The surface this binder covers, on a peptidase A2 domain-containing protein, has two parts. One is an exposed strand edge with backbone groups free to pair. The other is a helical patch where leucine sits among positively charged lysine and arginine side chains.

Here is the target sequence: MILFRYKKEEGESGSIVKRPVADVFLKSIDGPWIEFHPYIDSGADLTMIPLSLGKLLGFKKRDGKIKRIGGISGSAPVIFVRGQIKIGDYQFSIRLAWCQTENVPPLLGRADIFDQFDIIFKQTEELILFEKRKLKQA

And here is the starting design, a 70-residue minibinder: NRRGRRRAVVVYPPVVVEHDGERRQALQTEFMPAGVAEEDVDDDDAFVILPLAEDRPLLDRLIAEYLSLN

The two are predicted to dock like this:
């Protein structure tokens, strides 16, 4: 069982809000695991990383074609890549939307992750639990 | 008649890195080479290194040396 804590941040209205944040690692191609702190977002199809983080991981623009992903605030230019994520002691491959702009929130999305864990949001207690799903026998 | 980009360096806020279970703070540092035309900027030509935060004085010397080549 993996435990994360909500972070208190100033919302757009100026009031304090509690946001669910994970503390996870992405593997750089020729180097160490890099920690990042995405918002846990069941509304996002893919895990999303900003431009600088993708560069740090070793991704190159030539690794793919720029596509546009739509959202409430408009579309964002991304390159789709695969990376290795570590959540607690679990390491596995995931799809990533590598945003070509810096001013995007890092998001932990559903693809390749929500099938691995049951995620329990206990907002009153300011806790998020990741419980690893048991693999079915072959 | 295009003027090329000068060498530049960006130091980002510290990130936590992990290797063999040991967590350290590191400074993402991006070195932009000279000679790339501004409209042809290719972020793929940048060098990214990840020195430990405790090595900042060494990093500062490397940055100064790199920029002196402008």
């Amino acid at each position: 069982m993996i435990l994360f804590r909500y972070k208190k941040e100033e919302g757009e209205s100026g009031s304090i809000v509690k946001r669910p944040v994970a503390d996870v690692f992405l593997k750089s191609i020729d180097g160490p695991w890099i920690e990042f702190h995405p918002y846990i977002d069941s509304g996002a199809d893919l895990t999303m990383i900003p431009l600088s983080l993708g560069k740090l991981l070793g991704f190159k623009k030539r690794d793919g074609k720029i596509k546009r992903i739509g959202g409430i605030s408009g579309s964002a230019p991304v390159i789709f890549v695969r990376g290795q994520i570590k959540i607690g002691d679990y390491q596995f491959s995931i799809r990533l939307a590598w945003c070509q702009t810096e001013n995007v929130p890092p998001l932990l999305g559903r693809a390749d992750i929500f099938d691995q864990f049951d995620i329990i949001f206990k907002q009153t207690e300011e806790l998020i639990l990741f419980e690893k799903r048991k693999l079915k026998q072959a | 008649n295009r003027r090329g980009r000068r060498r530049a360096v960006v130091v980002y806020p510290p990130v936590v890195v992990e290797h063999d279970g040991e967590r350290r703070q590191a400074l993402q540092t991006e070195f932009m080479p000279a000679g790339v035309a501004e409209e042809d900027v290719d972020d793929d030509d940048a060098f990214v290194i990840l020195p430990l935060a405790e090595d900042r004085p060494l990093l500062d010397r490397l940055i100064a040396e790199y920029l002196s080549l402008n």

Each candidate carries one swap and is compared with the baseline, the best design so far. All the structures and outcomes are computed predictions, and none has been checked at the bench.

As far as binding goes, R23N is predicted to be detrimental. Arg23, on the binder's third strand, forms a salt bridge with the target's Glu35. Asparagine is shorter and uncharged, so losing that pairing is the likely cause, though the candidate cannot be placed reliably on the target.

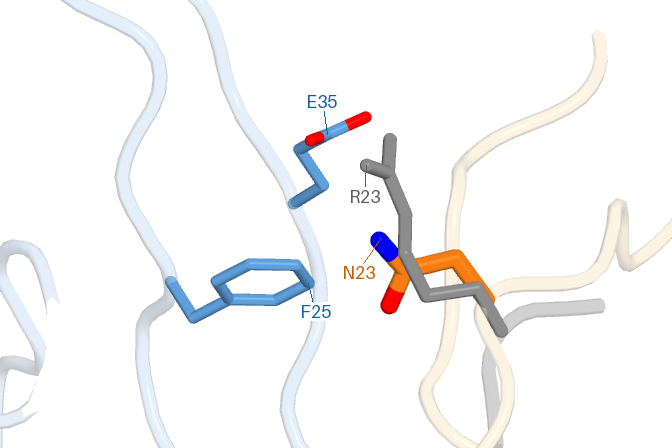
R23N laid onto the baseline's pose near target Phe25 and Glu35, with the old side chain gray, the new one orange and target residues blue. Only one of the repeated predictions is pictured each time, with dashes for its possible hydrogen bonds; only those that persist from model to model count as bonds in the text.

Predicted affinity after D44N turns out lower. From a binder loop, Asp44 hydrogen-bonds to the backbone of target Lys61 and Arg62 and makes a salt bridge with Arg62. No dependable structure emerges, but asparagine is nearly the same size, which points to the missing charge.

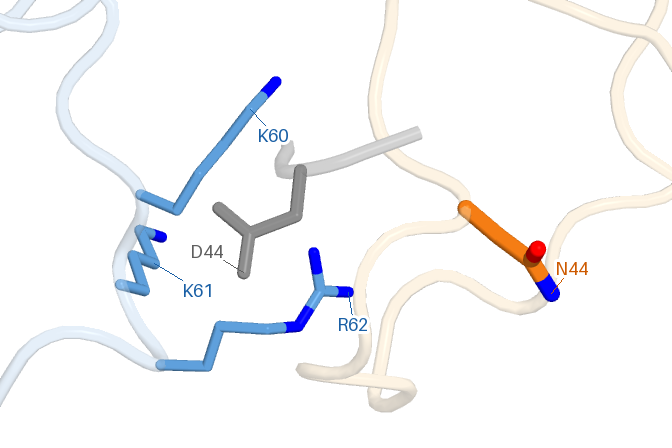
D44N laid onto the baseline's pose, beside target Lys60, Lys61 and Arg62.

Once E18K is introduced, the design becomes a weaker binder in the model. Glu18, on the binder's second strand, pairs backbones with target Trp33, rests against Phe25 and forms a salt bridge with Lys86. The new arrangement is uncertain, but two neighboring lysines would plausibly repel.

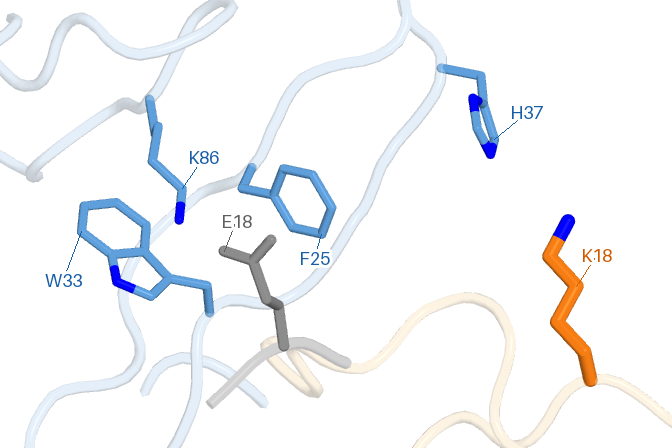
E18K laid onto the baseline's pose, with target Phe25, Trp33 and Lys86.

The binder with V48H is expected to roughly match the baseline, and the swap is not kept. Val48, on the fifth strand, touches target Lys55 and Leu56, while histidine reaches only Lys55. New contacts elsewhere may compensate: binder Arg23 meets target Phe25, and binder Leu50 meets target Pro32.

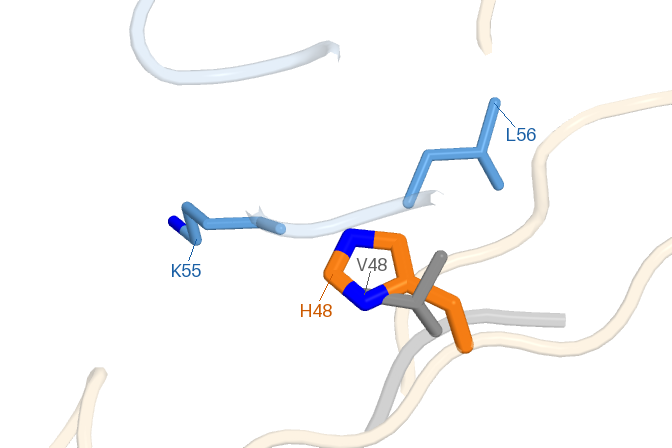
V48H beside target Lys55 and Leu56.

With R23G, the complex is predicted to form less readily, and its geometry is unclear. Glycine, like asparagine, offers no charge to the target's Glu35, and its flexibility may also loosen the binder's strand.

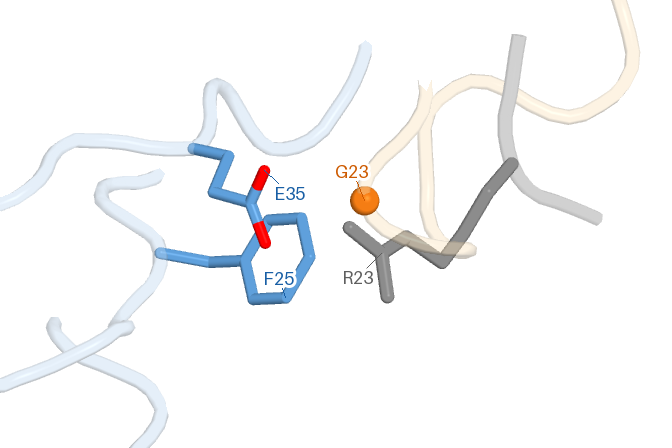
R23G laid onto the baseline's pose, near target Phe25 and Glu35.

When you put Q28Y into the binder, computed affinity holds about level, so the baseline stays. The loop residue Gln28 hydrogen-bonds to the backbone of target Ser52 and touches Leu56. Tyrosine gives up that bond and lies against Lys55 and Leu56, apparently an even trade, with some packing also shifting elsewhere.

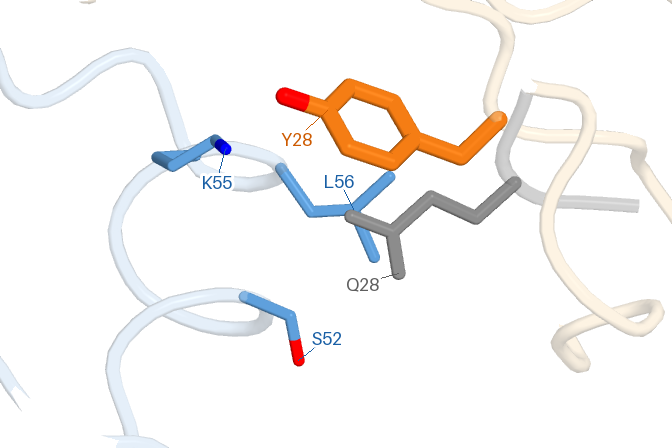
Q28Y among target Ser52, Lys55 and Leu56.

For predicted binding, D44E is harmful, and it leaves the binder's placement in doubt. Glutamate keeps the charge but adds a carbon. Taken with D44N, this suggests that the target's Lys60 to Arg62 stretch suits both the charge and the short reach of aspartate.

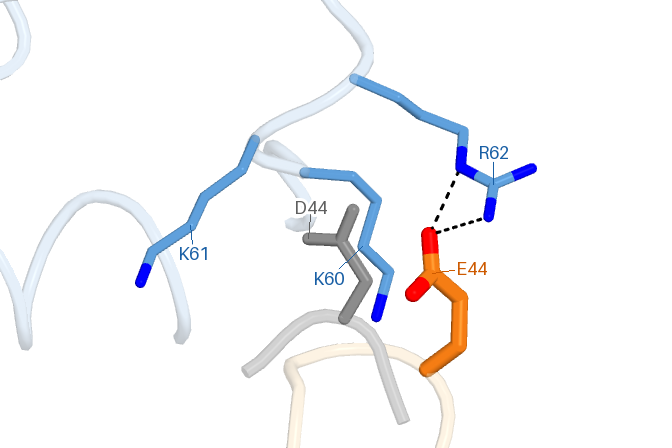
D44E beside target Lys60, Lys61 and Arg62.

Modelled affinity following Q28I comes out lower, with no trustworthy structure to inspect. Tyrosine lost the hydrogen bond to target Ser52 without a penalty, so shape is the likelier problem: isoleucine branches close to the backbone and may fit this loop poorly.

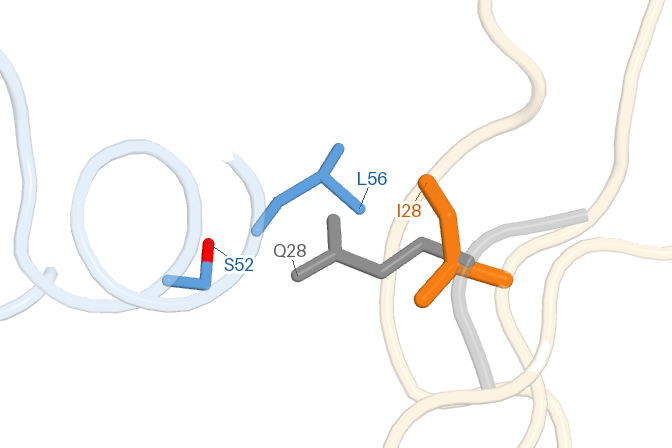
Q28I near target Ser52 and Leu56.

With E30N in place, the design is predicted to bind more weakly. Glu30, on the binder's fourth strand, forms a salt bridge with target Lys55. The new contacts are unresolved, but a short, neutral amide presumably cannot replace that attraction.

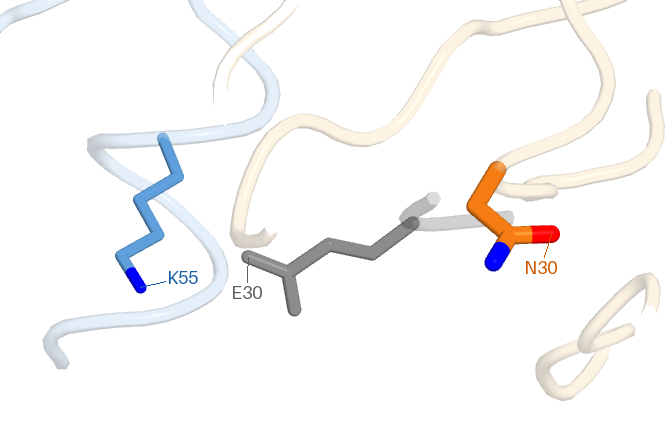
E30N beside target Lys55.

The V16P candidate underperforms the baseline in the model and finds no convincing docking position. Binder Val16 pairs its backbone with that of target Glu35. Proline lacks the backbone NH and distorts strands, so it probably disrupts this pairing.

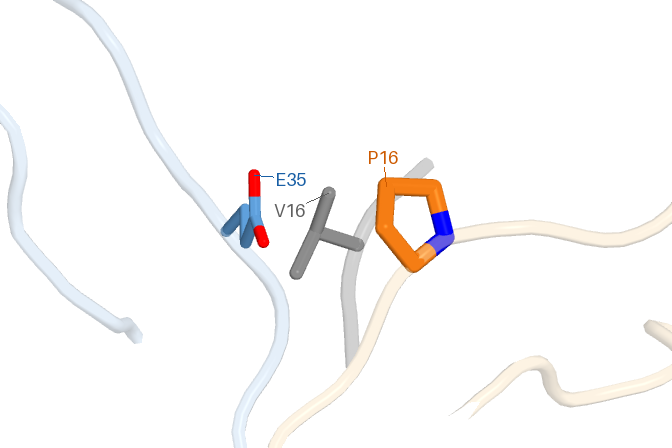
V16P next to target Glu35.

After D43M, the complex is expected to form less readily. The binder's loop residue Asp43 makes salt bridges with target Lys55 and Lys61. Where methionine would settle is unclear, but a greasy, neutral side chain seems a poor partner for these lysines.

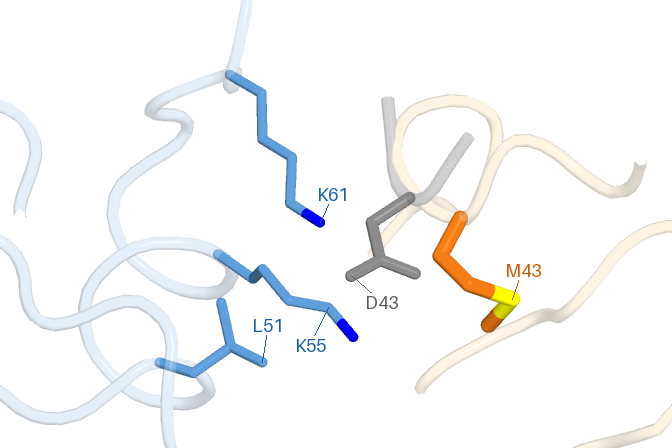
D43M with target Leu51, Lys55 and Lys61.

Put E18M into the binder and predicted affinity falls. Methionine cannot form the salt bridge with target Lys86, and its hydrophobic bulk may sit awkwardly there. Without a reliable structure, the two explanations are hard to separate.

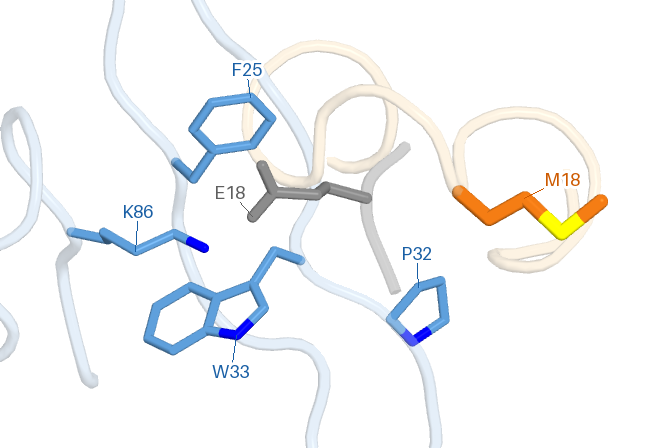
E18M laid onto the baseline's pose, near target Phe25, Trp33 and Lys86.

In terms of computed binding, D42K is neutral and is not carried forward. Neither side chain holds a steady contact with the target from this loop position. The neighbors do rearrange: binder Asp43 takes over from Asp44 in touching target Lys60 and bonding to the backbone of Lys61 and Arg62, which may explain the even result.

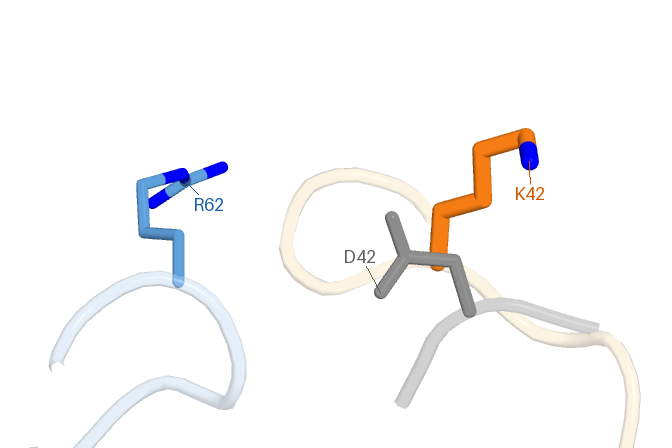
D42K near target Arg62.

Predicted affinity following V16T turns out higher, and this candidate becomes the baseline. Threonine has valine's branched, strand-friendly shape and keeps the backbone pairing with target Glu35. Its hydroxyl adds a hydrogen bond to that same residue, the likely source of the gain. Binder Arg23 also picks up a contact with target Phe25.

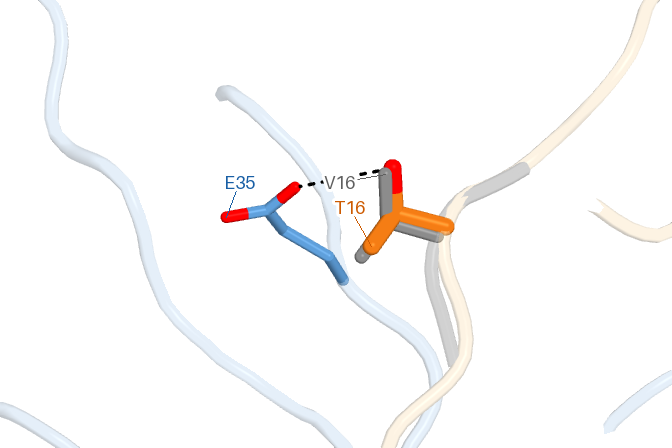
V16T next to target Glu35.

Once V41D is added, the design becomes a weaker binder by prediction, so valine stays. Neither residue makes a lasting target contact from this loop, and the only new contact is binder Leu50 against target Pro32. The contacts don't explain the drop.

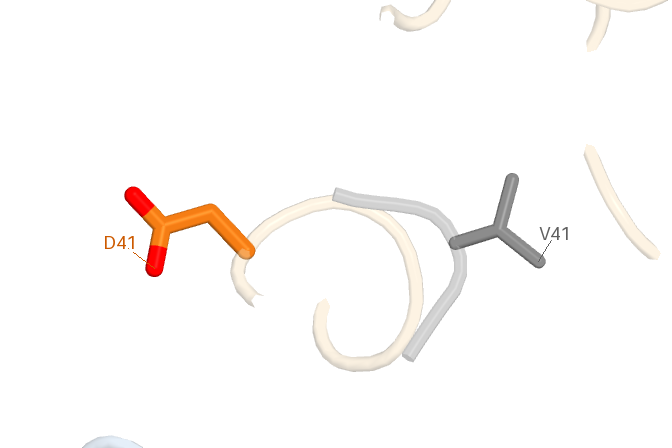
V41D with the old binder laid onto the new pose and no target residue close enough to draw.

The binder with Q28F is predicted to outbind the baseline, and the swap joins V16T. Glutamine's hydrogen bond to target Ser52 goes, and the ring settles against target Ile34 and Leu56. A flat, nonpolar ring may suit this hydrophobic spot better than branched isoleucine or hydroxyl-bearing tyrosine, although those two candidates lacked V16T.

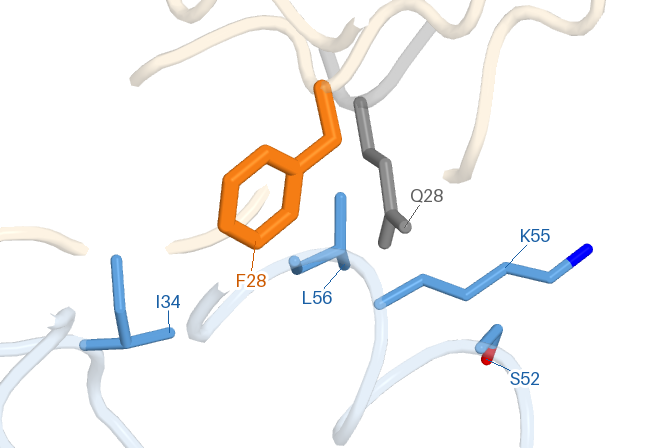
Q28F among target Ile34, Ser52, Lys55 and Leu56.

With E38P, the modelled complex forms far more readily, giving a new baseline. Binder Glu38 has no stable contact with the target, whereas Pro38 hydrogen-bonds through its backbone to target Lys55. The backbones of binder Glu39 and Val41 also gain bonds to target Lys61, and binder Val15 comes against target Leu56. Proline restricts backbone motion, so it plausibly holds this loop with its carbonyls facing the lysines.

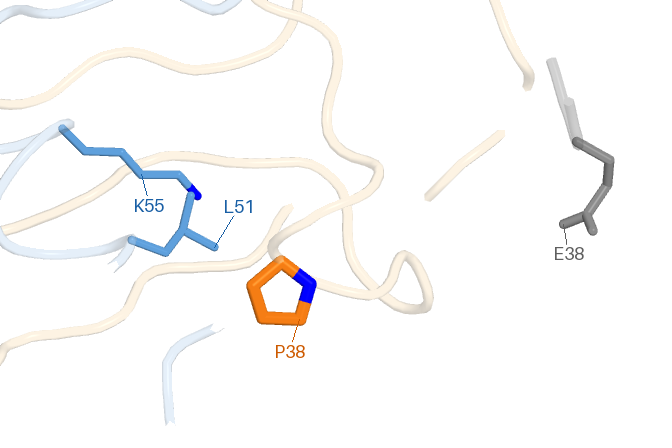
E38P with the old binder laid onto the new pose, near target Leu51 and Lys55.

When you put E18A into this design, expected affinity stays about the same, and the baseline keeps Glu18. Alanine loses the salt bridge with target Lys86 but retains the backbone pairing with Trp33 and the contact with Phe25. The bridge therefore looks dispensable, at least here. Lysine and methionine may have suffered from their long side chains, or from a less forgiving baseline.

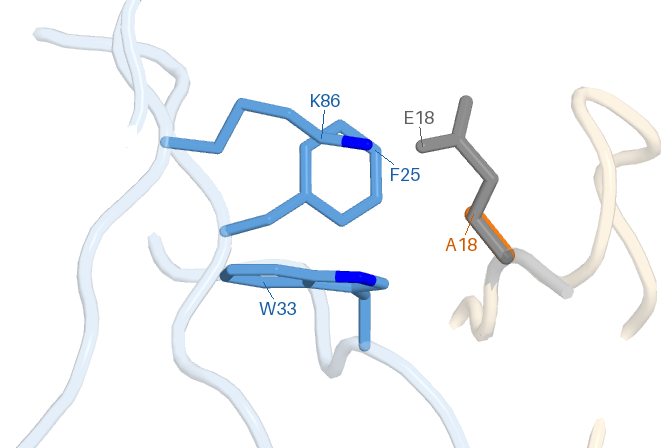
E18A with target Phe25, Trp33 and Lys86.

The best design overall combines V16T, Q28F and E38P. It has a confidently modelled interface and is predicted to bind far better than the start.

Its sequence is: NRRGRRRAVVVYPPVTVEHDGERRQALFTEFMPAGVAPEDVDDDDAFVILPLAEDRPLLDRLIAEYLSLN

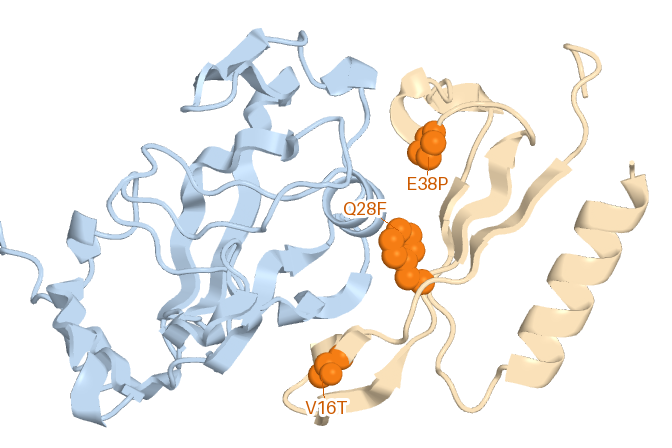
The whole final complex, with the target pale blue, the binder pale orange and the side chains that differ from the start as orange spheres.

So what does this target want? Along its strand edge, the predictions favor a binder strand whose positions 16 and 18 pair with target Glu35 and Trp33. Threonine at binder position 16 and arginine at 23 give Glu35 a hydrogen bond and a countercharge. Position 18 takes glutamate or, in the best design, alanine. Against target Leu56, the preferred residue at binder position 28 is phenylalanine.

Around target Lys55, Lys61 and Arg62, the predictions favor acids and well-placed backbone carbonyls: the binder's Glu30, Asp43 and Asp44, with proline at 38 in the loop. They argue against neutralizing those acids, lengthening Asp44 or removing Arg23, and against giving the binder proline at 16, lysine or methionine at 18, isoleucine at 28 or aspartate at 41.